Target: MaoC-like domain-containing protein from Saccharothrix

Target sequence: MSVPAVGDRLAVVEVETISRERLREFAVVSGDDNPVHLDDEAARRGGLDGVVTHGMLVMAHLGRLVASAGALRSFKVRFTAPTPVGSRVTCGGKVVAVEAGTARLQVTAVREDGVTVARGEAVVEVRA

Starting minibinder sequence: GDVIVTLDRNPDDGTMTATIESPDGAPLDIDPARAARFMSLFLGGDPPEVVEELEDEPNRRRLRVRFDLL

Computed backbone of the complex, before any changes:
Amino acid sequence: MSVPAVGDRLAVVEVETISRERLREFAVVSGDDNPVHLDDEAARRGGLDGVVTHGMLVMAHLGRLVASAGALRSFKVRFTAPTPVGSRVTCGGKVVAVEAGTARLQVTAVREDGVTVARGEAVVEVRA
Amino acid sequence: GDVIVTLDRNPDDGTMTATIESPDGAPLDIDPARAARFMSLFLGGDPPEVVEELEDEPNRRRLRVRFDLL
Repeated sequence: MSVPAVGDRLAVVEVETISRERLREFAVVSGDDNPVHLDDEAARRGGLDGVVTHGMLVMAHLGRLVASAGALRSFKVRFTAPTPVGSRVTCGGKVVAVEAGTARLQVTAVREDGVTVARGEAVVEVRA
Repeated sequence: GDVIVTLDRNPDDGTMTATIESPDGAPLDIDPARAARFMSLFLGGDPPEVVEELEDEPNRRRLRVRFDLL
């Protein structure tokens, strides 16, 4: 197993097209039934173009990406744009620092139109 | 969106500290039970036990949570 180096890229994860049905399921599981995730008119009253994906659903995919690199020590995510229903999102990342036994990662979730919807930074323990 | 979520592993006891915050001061509309359910999404398991509420401010919630081993 090679030692991680600054600049190494994580395996890209392509998230399936996010459907209204997926959002309803996620609302039940997460307990977050905010109508901006379920009802187009409610989303428009809130200043959006229509129903948007829960931020935590996007964060969950980023969390799985960083956890694939090692045992999670810390993880911080900032949400930077909405993810409309029906979007395809690509999660990727890179190693930005390495210290003995740990790696710091930067990750992003990007819509198919190029807009970054979330940025994160994580520290993972790198296993031998 | 200006919501920041932070998870930090506590090395001494296997718990995690979860922080949900709005850096511009806007009030959060998330209660502690809902925040704990969010954490299960990363671990693929049952919702974690909330061990302690560390901070309960309008713009910041901080919790200590414990996950069952899977």

All structures here are predicted, and every outcome is computed from them rather than measured.

## Round 1: Positions 1 and 5

Q: How does the binder fare with Gly1→Leu/Val5→Trp, at its N-terminus and in its first strand?

A: It comes out behind in the prediction, so the starting design stays as the reference. Binder Val5 lies against target Met59 and forms a backbone hydrogen bond with target Val77, whereas the variant cannot be placed reliably on the target. Tryptophan may be too bulky here, though the two mutations cannot be separated.

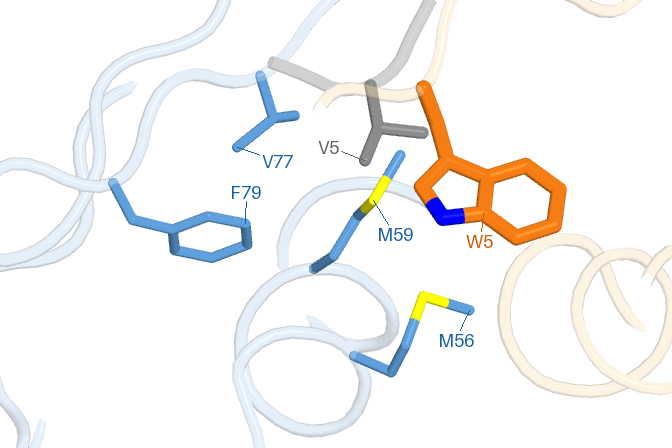
Binder Val5→Trp near target Met56, Met59, Val77 and Phe79, with the old side chain gray, the new one orange and target residues blue. Only one of the repeated predictions is pictured each time, with dashes for its possible hydrogen bonds; the text follows the consensus of the predictions, so the two can differ.

## Round 2: Positions 6 and 8

Q: What does Thr6→Asp/Asp8→Gln do in the same strand?

A: The prediction is about level, and the reference stays. Binder Asp6 rests against target Lys76, which threonine only grazed, but forms no salt bridge. Position 8 still just brushes target Arg73 and Ser74.

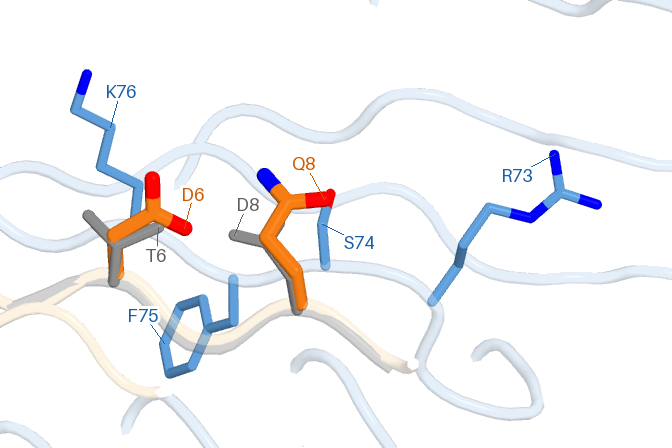
Binder Thr6→Asp/Asp8→Gln beside target Arg73, Ser74, Phe75 and Lys76.

## Round 3: Position 41

Q: What follows from Leu41→Phe in the binder's helix?

A: The variant roughly ties with the reference and is set aside. Leucine touches target Phe26 and Val29, while phenylalanine keeps only Val29. The larger side chain seems to add nothing against this target helix.

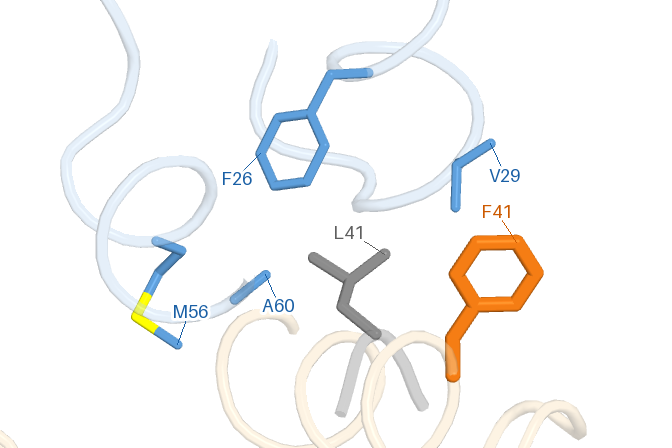
Binder Leu41→Phe with target Phe26, Val29, Met56 and Ala60.

## Round 4: Position 2

Q: How does Asp2→Phe, in the loop before the binder's first strand, compare?

A: It falls behind in the prediction and is dropped. Binder Asp2 forms a salt bridge with target Arg78, and with phenylalanine there is no dependable model of the complex. The charge pair probably helps anchor this end of the strand.

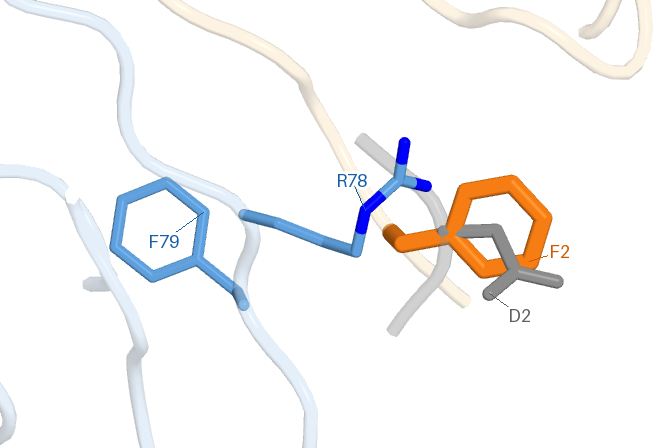
Binder Asp2→Phe beside target Arg78 and Phe79.

## Round 5: Position 42

Q: What happens when Phe42→Asp puts a charge on the binder's helix?

A: The two designs come out about even, and phenylalanine stays. Its ring lies against target Met59, Ala60, Gly63 and Phe75, while aspartate finds no lasting partner. The binder also shifts, and its Phe38 leaves target Ser30 and Asp32. The contacts do not explain why these losses cost so little.

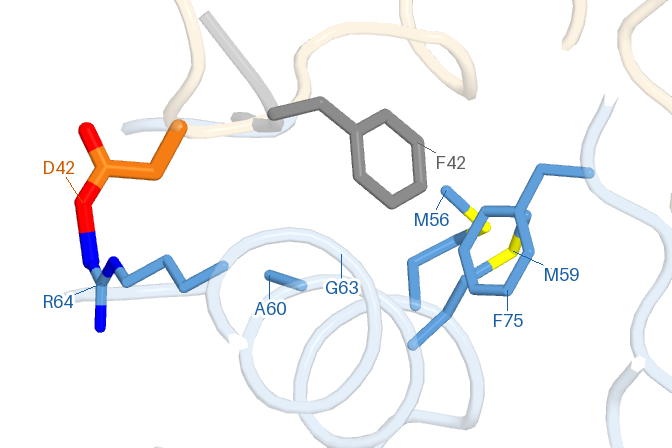
Binder Phe42→Asp with target Met59, Ala60, Gly63 and Phe75.

## Round 6: Position 7

Q: What is the effect of Leu7→Phe in the binder's first strand?

A: This variant comes out ahead in the prediction and becomes the reference. The backbone hydrogen bond to target Phe75 persists, and the ring now reaches target Met59. Methionine's flexible, sulfur-containing side chain often packs well with aromatic rings, which may explain the gain. Elsewhere, binder Val3 settles against target Phe79, and binder Leu43 against target Arg64.

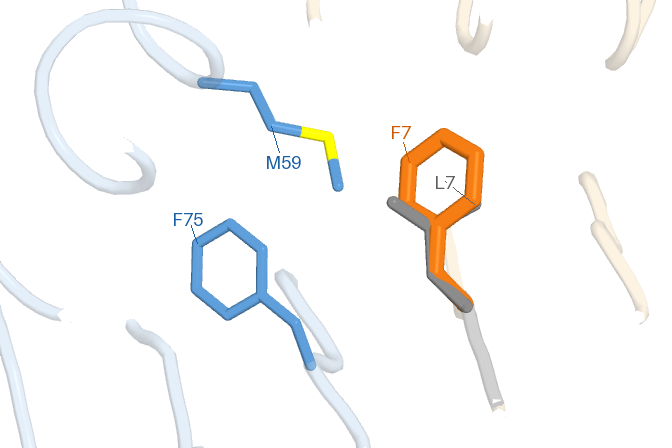
Binder Leu7→Phe next to target Met59 and Phe75.

## Round 7: Position 8

Q: Does lengthening the neighboring binder side chain, Asp8→Glu, matter?

A: The prediction puts it ahead, so Glu8 joins Phe7 in the reference. Aspartate only skims target Arg73 and Ser74, whereas glutamate rests on Ser74. Since the charge is unchanged, extra reach is a plausible cause. Binder Phe38 also gains contact with target Leu57, and binder Leu70 with target Leu72.

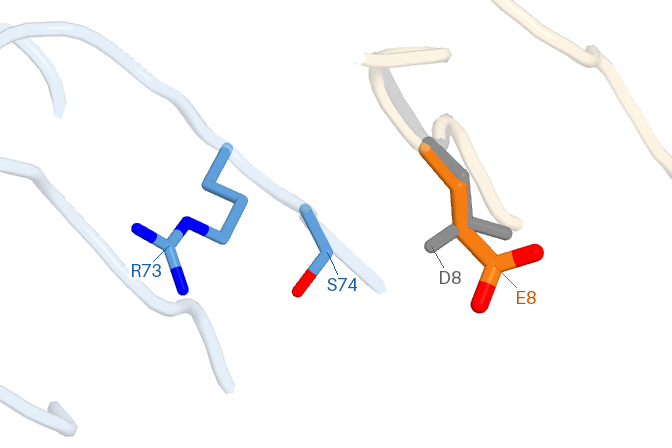
Binder Asp8→Glu next to target Arg73 and Ser74.

## Round 8: Positions 7 and 37

Q: How does the binder respond to Phe7→Leu/Arg37→Phe, in its strand and helix?

A: It comes out behind, and neither mutation is kept. Binder Leu7 still touches target Met59 and keeps the backbone bond to Phe75. Binder Phe37 lies on target Val29 and Ser30 but gives up arginine's hydrogen bond to the Ser30 backbone. Round 6 suggests that losing the ring at position 7 contributes, while the share of Phe37 is unknown.

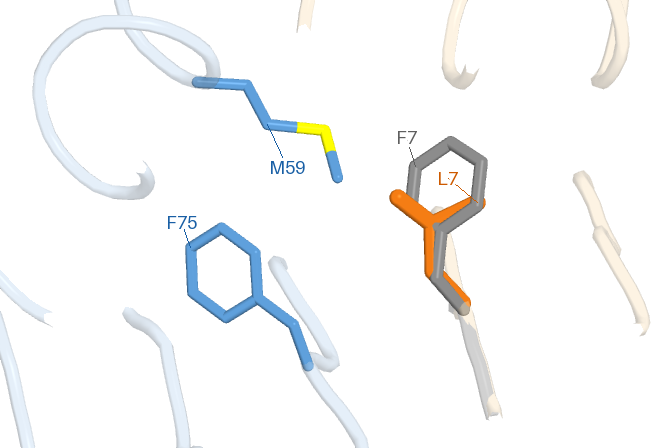
Binder Phe7→Leu with target Met59 and Phe75.

## Round 9: Position 42

Q: Where does Phe42→Asn, a small neutral amide in the helix, leave the binder?

A: About level with the reference, which stays. In the reference, binder Phe42 now touches target Ala60, His61 and Arg64, with a backbone hydrogen bond to Arg64. Asparagine retains only the Ala60 contact. As in round 5, the ring appears dispensable despite its place in the interface.

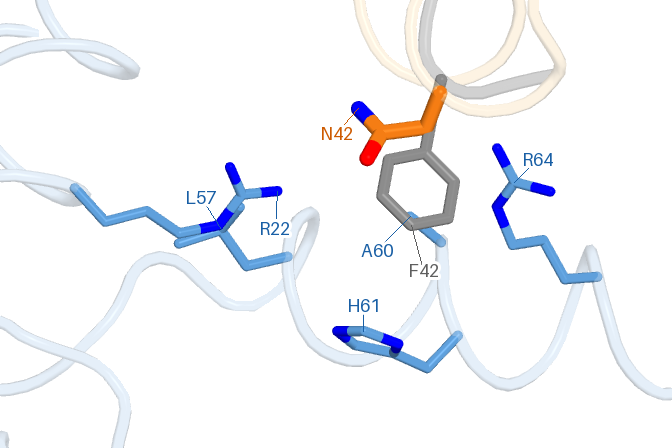
Binder Phe42→Asn among target Leu57, Ala60, His61 and Arg64.

## Round 10: Position 42

Q: And what of Phe42→Pro at the same binder site?

A: Proline lands behind in the prediction and is discarded. It makes no persistent target contact, binder Phe38 loses target Phe26 and Leu57, and binder Glu8 loses target Ser74. Because aspartate and asparagine are tolerated, the likely cause is the backbone: proline lacks the amide hydrogen used in helical bonding and may distort the helix.

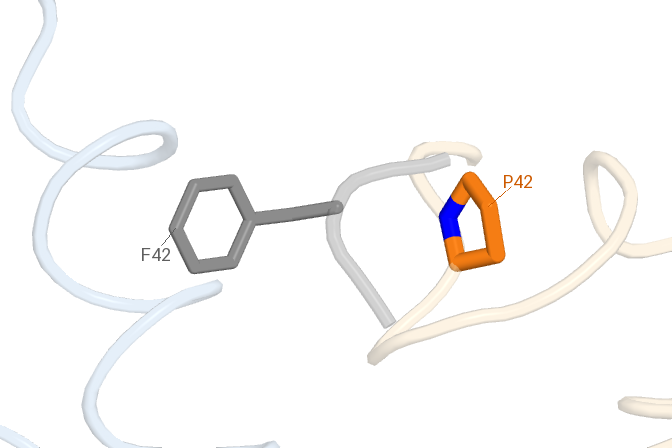
Binder Phe42→Pro, with the old binder laid onto the new pose and no target residue near enough to draw.

## Round 11: Position 70

Q: What does Leu70→Tyr do at the binder's C-terminus?

A: The prediction hardly moves, and leucine is retained. Binder Leu70 leans on target Leu72, while tyrosine merely grazes target Ala71. The Leu72 contact also disappears without a clear cost in round 9, so it probably contributes little.

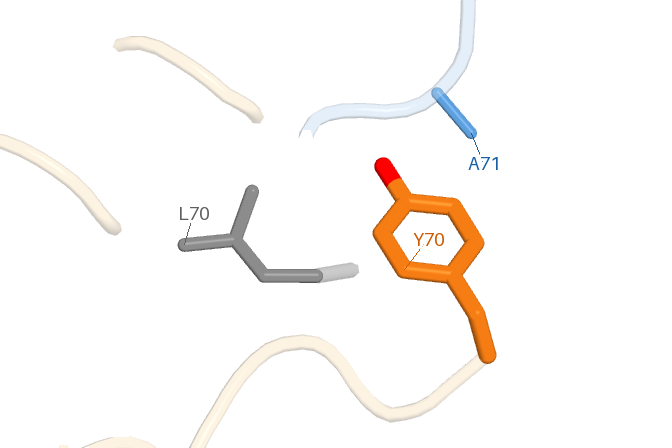
Binder Leu70→Tyr near target Ala71, with the old binder laid onto the new pose.

## Round 12: Position 39

Q: How does Met39→Phe in the binder's helix compare?

A: It finishes roughly even and is not carried forward. Methionine already sits against target Met56, Met59 and Phe75, and phenylalanine keeps these while adding Ala60. Either hydrophobic side chain seems to cover this nonpolar patch adequately.

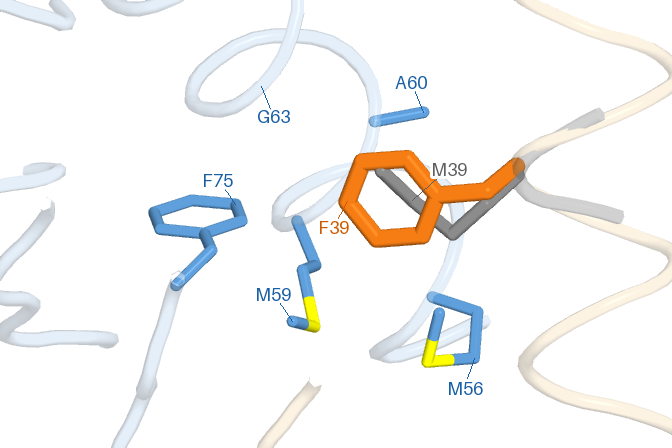
Binder Met39→Phe among target Met56, Met59, Ala60 and Phe75.

## Round 13: Position 7

Q: What happens with Phe7→Met, which puts a flexible side chain on the binder's strand?

A: The variant comes out far behind in the prediction, so Phe7 stays. Methionine preserves the backbone bond to target Phe75 but loses target Met59, and neighboring binder Thr6 comes off target Lys76. Together with the leucine variants, this suggests that the site favors a broad, rigid ring and that hydrophobicity alone is not enough.

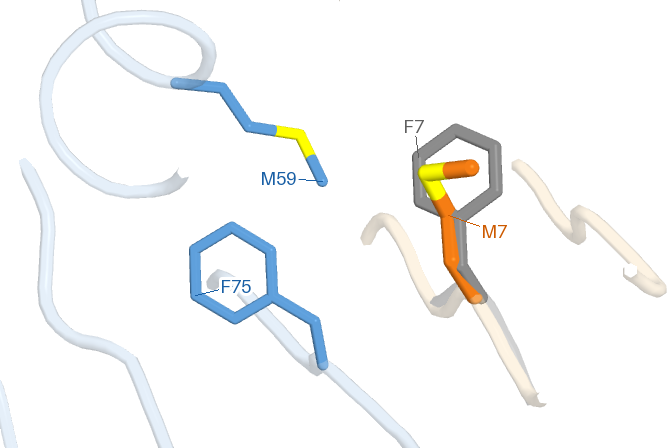
Binder Phe7→Met beside target Met59 and Phe75.

## Round 14: Position 5

Q: What is the result of Val5→Glu in the binder's first strand?

A: It trails the reference and is dropped. Like valine, glutamate touches target Met59 and Phe79 and bonds to the Val77 backbone, but placing a carboxylate among nonpolar groups probably carries a cost for shedding water. Nearby, binder Ala35 loses target Met56, and binder Met39 loses target Met59.

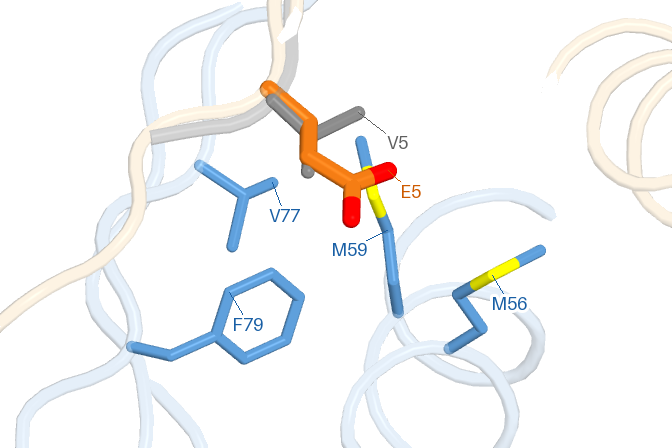
Binder Val5→Glu with target Met56, Met59, Val77 and Phe79.

## Round 15: Positions 29 and 38

Q: How does Asp29→Thr/Phe38→Gln, in a binder loop and the helix, fare?

A: The pair comes out ahead in the prediction, and both mutations enter the reference. Binder Phe38 touches target Phe26, Ser30, Met56, Leu57 and Ala60. Glutamine keeps Phe26 and Met56 and adds a hydrogen bond to target Asp32, so an amide may suit this border between nonpolar and charged surface. Binder Asp29 only brushes target Asn34, and Thr29 has no lasting partner, but neither mutation is tested alone, so the credit cannot be assigned.

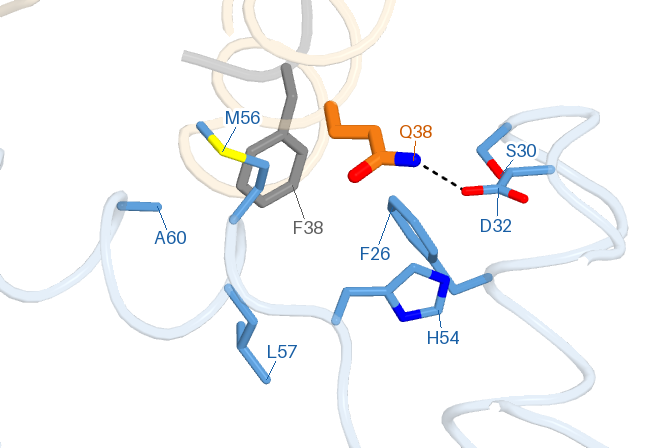
Binder Phe38→Gln among target Phe26, Ser30, Asp32 and Met56.

## Round 16: Position 37

Q: What does Arg37→His do, one residue earlier in the binder's helix?

A: Histidine moves ahead in the prediction and is carried forward. It stays against target Ser30 but lacks arginine's hydrogen bond to that residue's backbone. The contacts do not account for the gain, though a shorter side chain might cost less to hold in place.

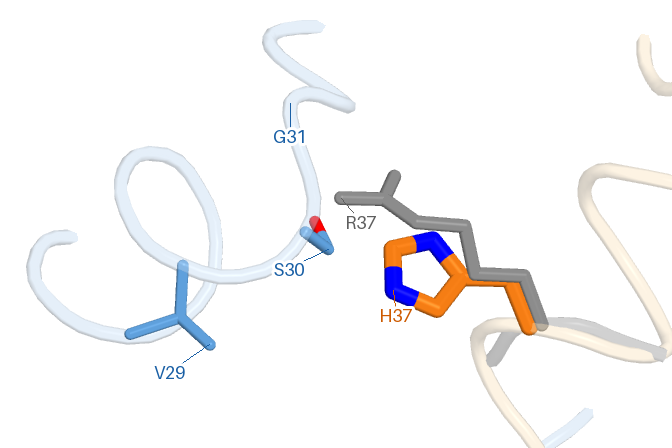
Binder Arg37→His beside target Val29, Ser30 and Gly31.

## Round 17: Position 38

Q: What follows when Gln38→Arg adds a positive charge to the binder's helix?

A: The prediction places it far behind, and Gln38 stays. Arginine forms a salt bridge with target Asp32 and touches Ser30 and Met56, but both it and binder Leu41 lose target Phe26. The long, charged side chain may disturb nonpolar packing by more than the salt bridge repays.

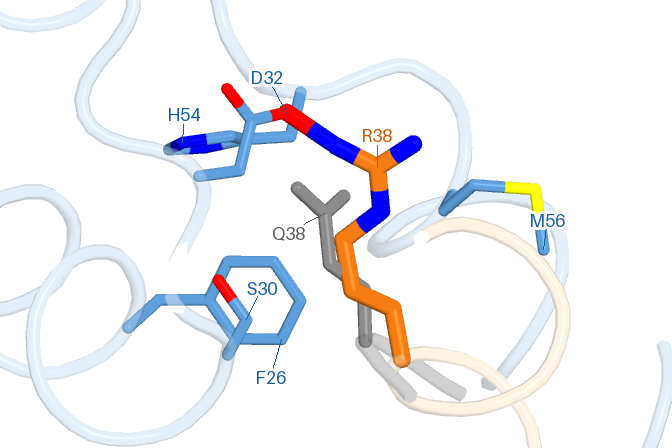
Binder Gln38→Arg among target Phe26, Ser30, Asp32 and Met56.

## What the predictions favor

The best design carries Leu7→Phe/Asp8→Glu/Asp29→Thr/Arg37→His/Phe38→Gln. It comes out far ahead of the starting design in the prediction, with a confidently modelled interface.

Final sequence: GDVIVTFERNPDDGTMTATIESPDGAPLTIDPARAAHQMSLFLGGDPPEVVEELEDEPNRRRLRVRFDLL

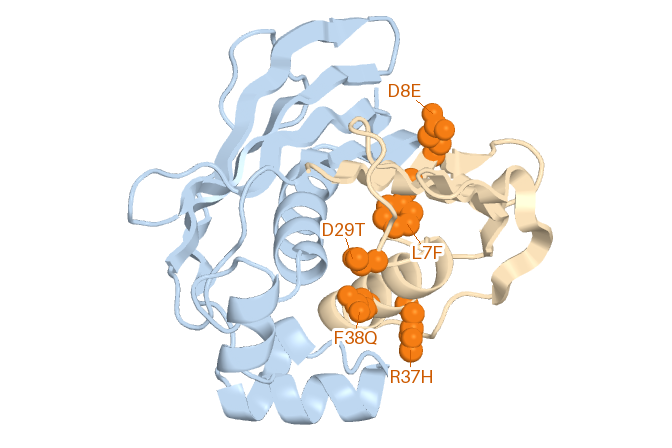
The whole final complex, with the target pale blue, the binder pale orange and side chains that differ from the start as orange spheres.

The predictions favor a binder that pairs a strand with the target's strand and lays a helix alongside. Binder Val3, Val5, Phe7 and Arg9 form backbone hydrogen bonds with target Phe79, Val77, Phe75 and Arg73, respectively. Along this stretch, the preferred side chains are an aspartate at binder position 2 for target Arg78, a compact nonpolar residue at 5 and an aromatic ring at 7 against target Met59, and glutamate over aspartate at 8.

On the binder's helix, Ala35, Met39 and Leu43 cover the target surface around Met56, Met59 and Ala60, while binder Leu41 meets target Phe26 and Val29. Polar residues face the adjoining target loop: binder Arg34 and Gln38 engage target Asp32, and binder His37 rests on target Ser30. Binder positions 39 and 41 tolerate phenylalanine, 42 tolerates small polar residues, and 70 tolerates tyrosine, all without a predicted gain.

The predictions argue against phenylalanine at binder position 2, a negative charge and possibly great bulk at 5, leucine or especially methionine at 7, arginine at 38 despite its salt bridge, and proline at 42.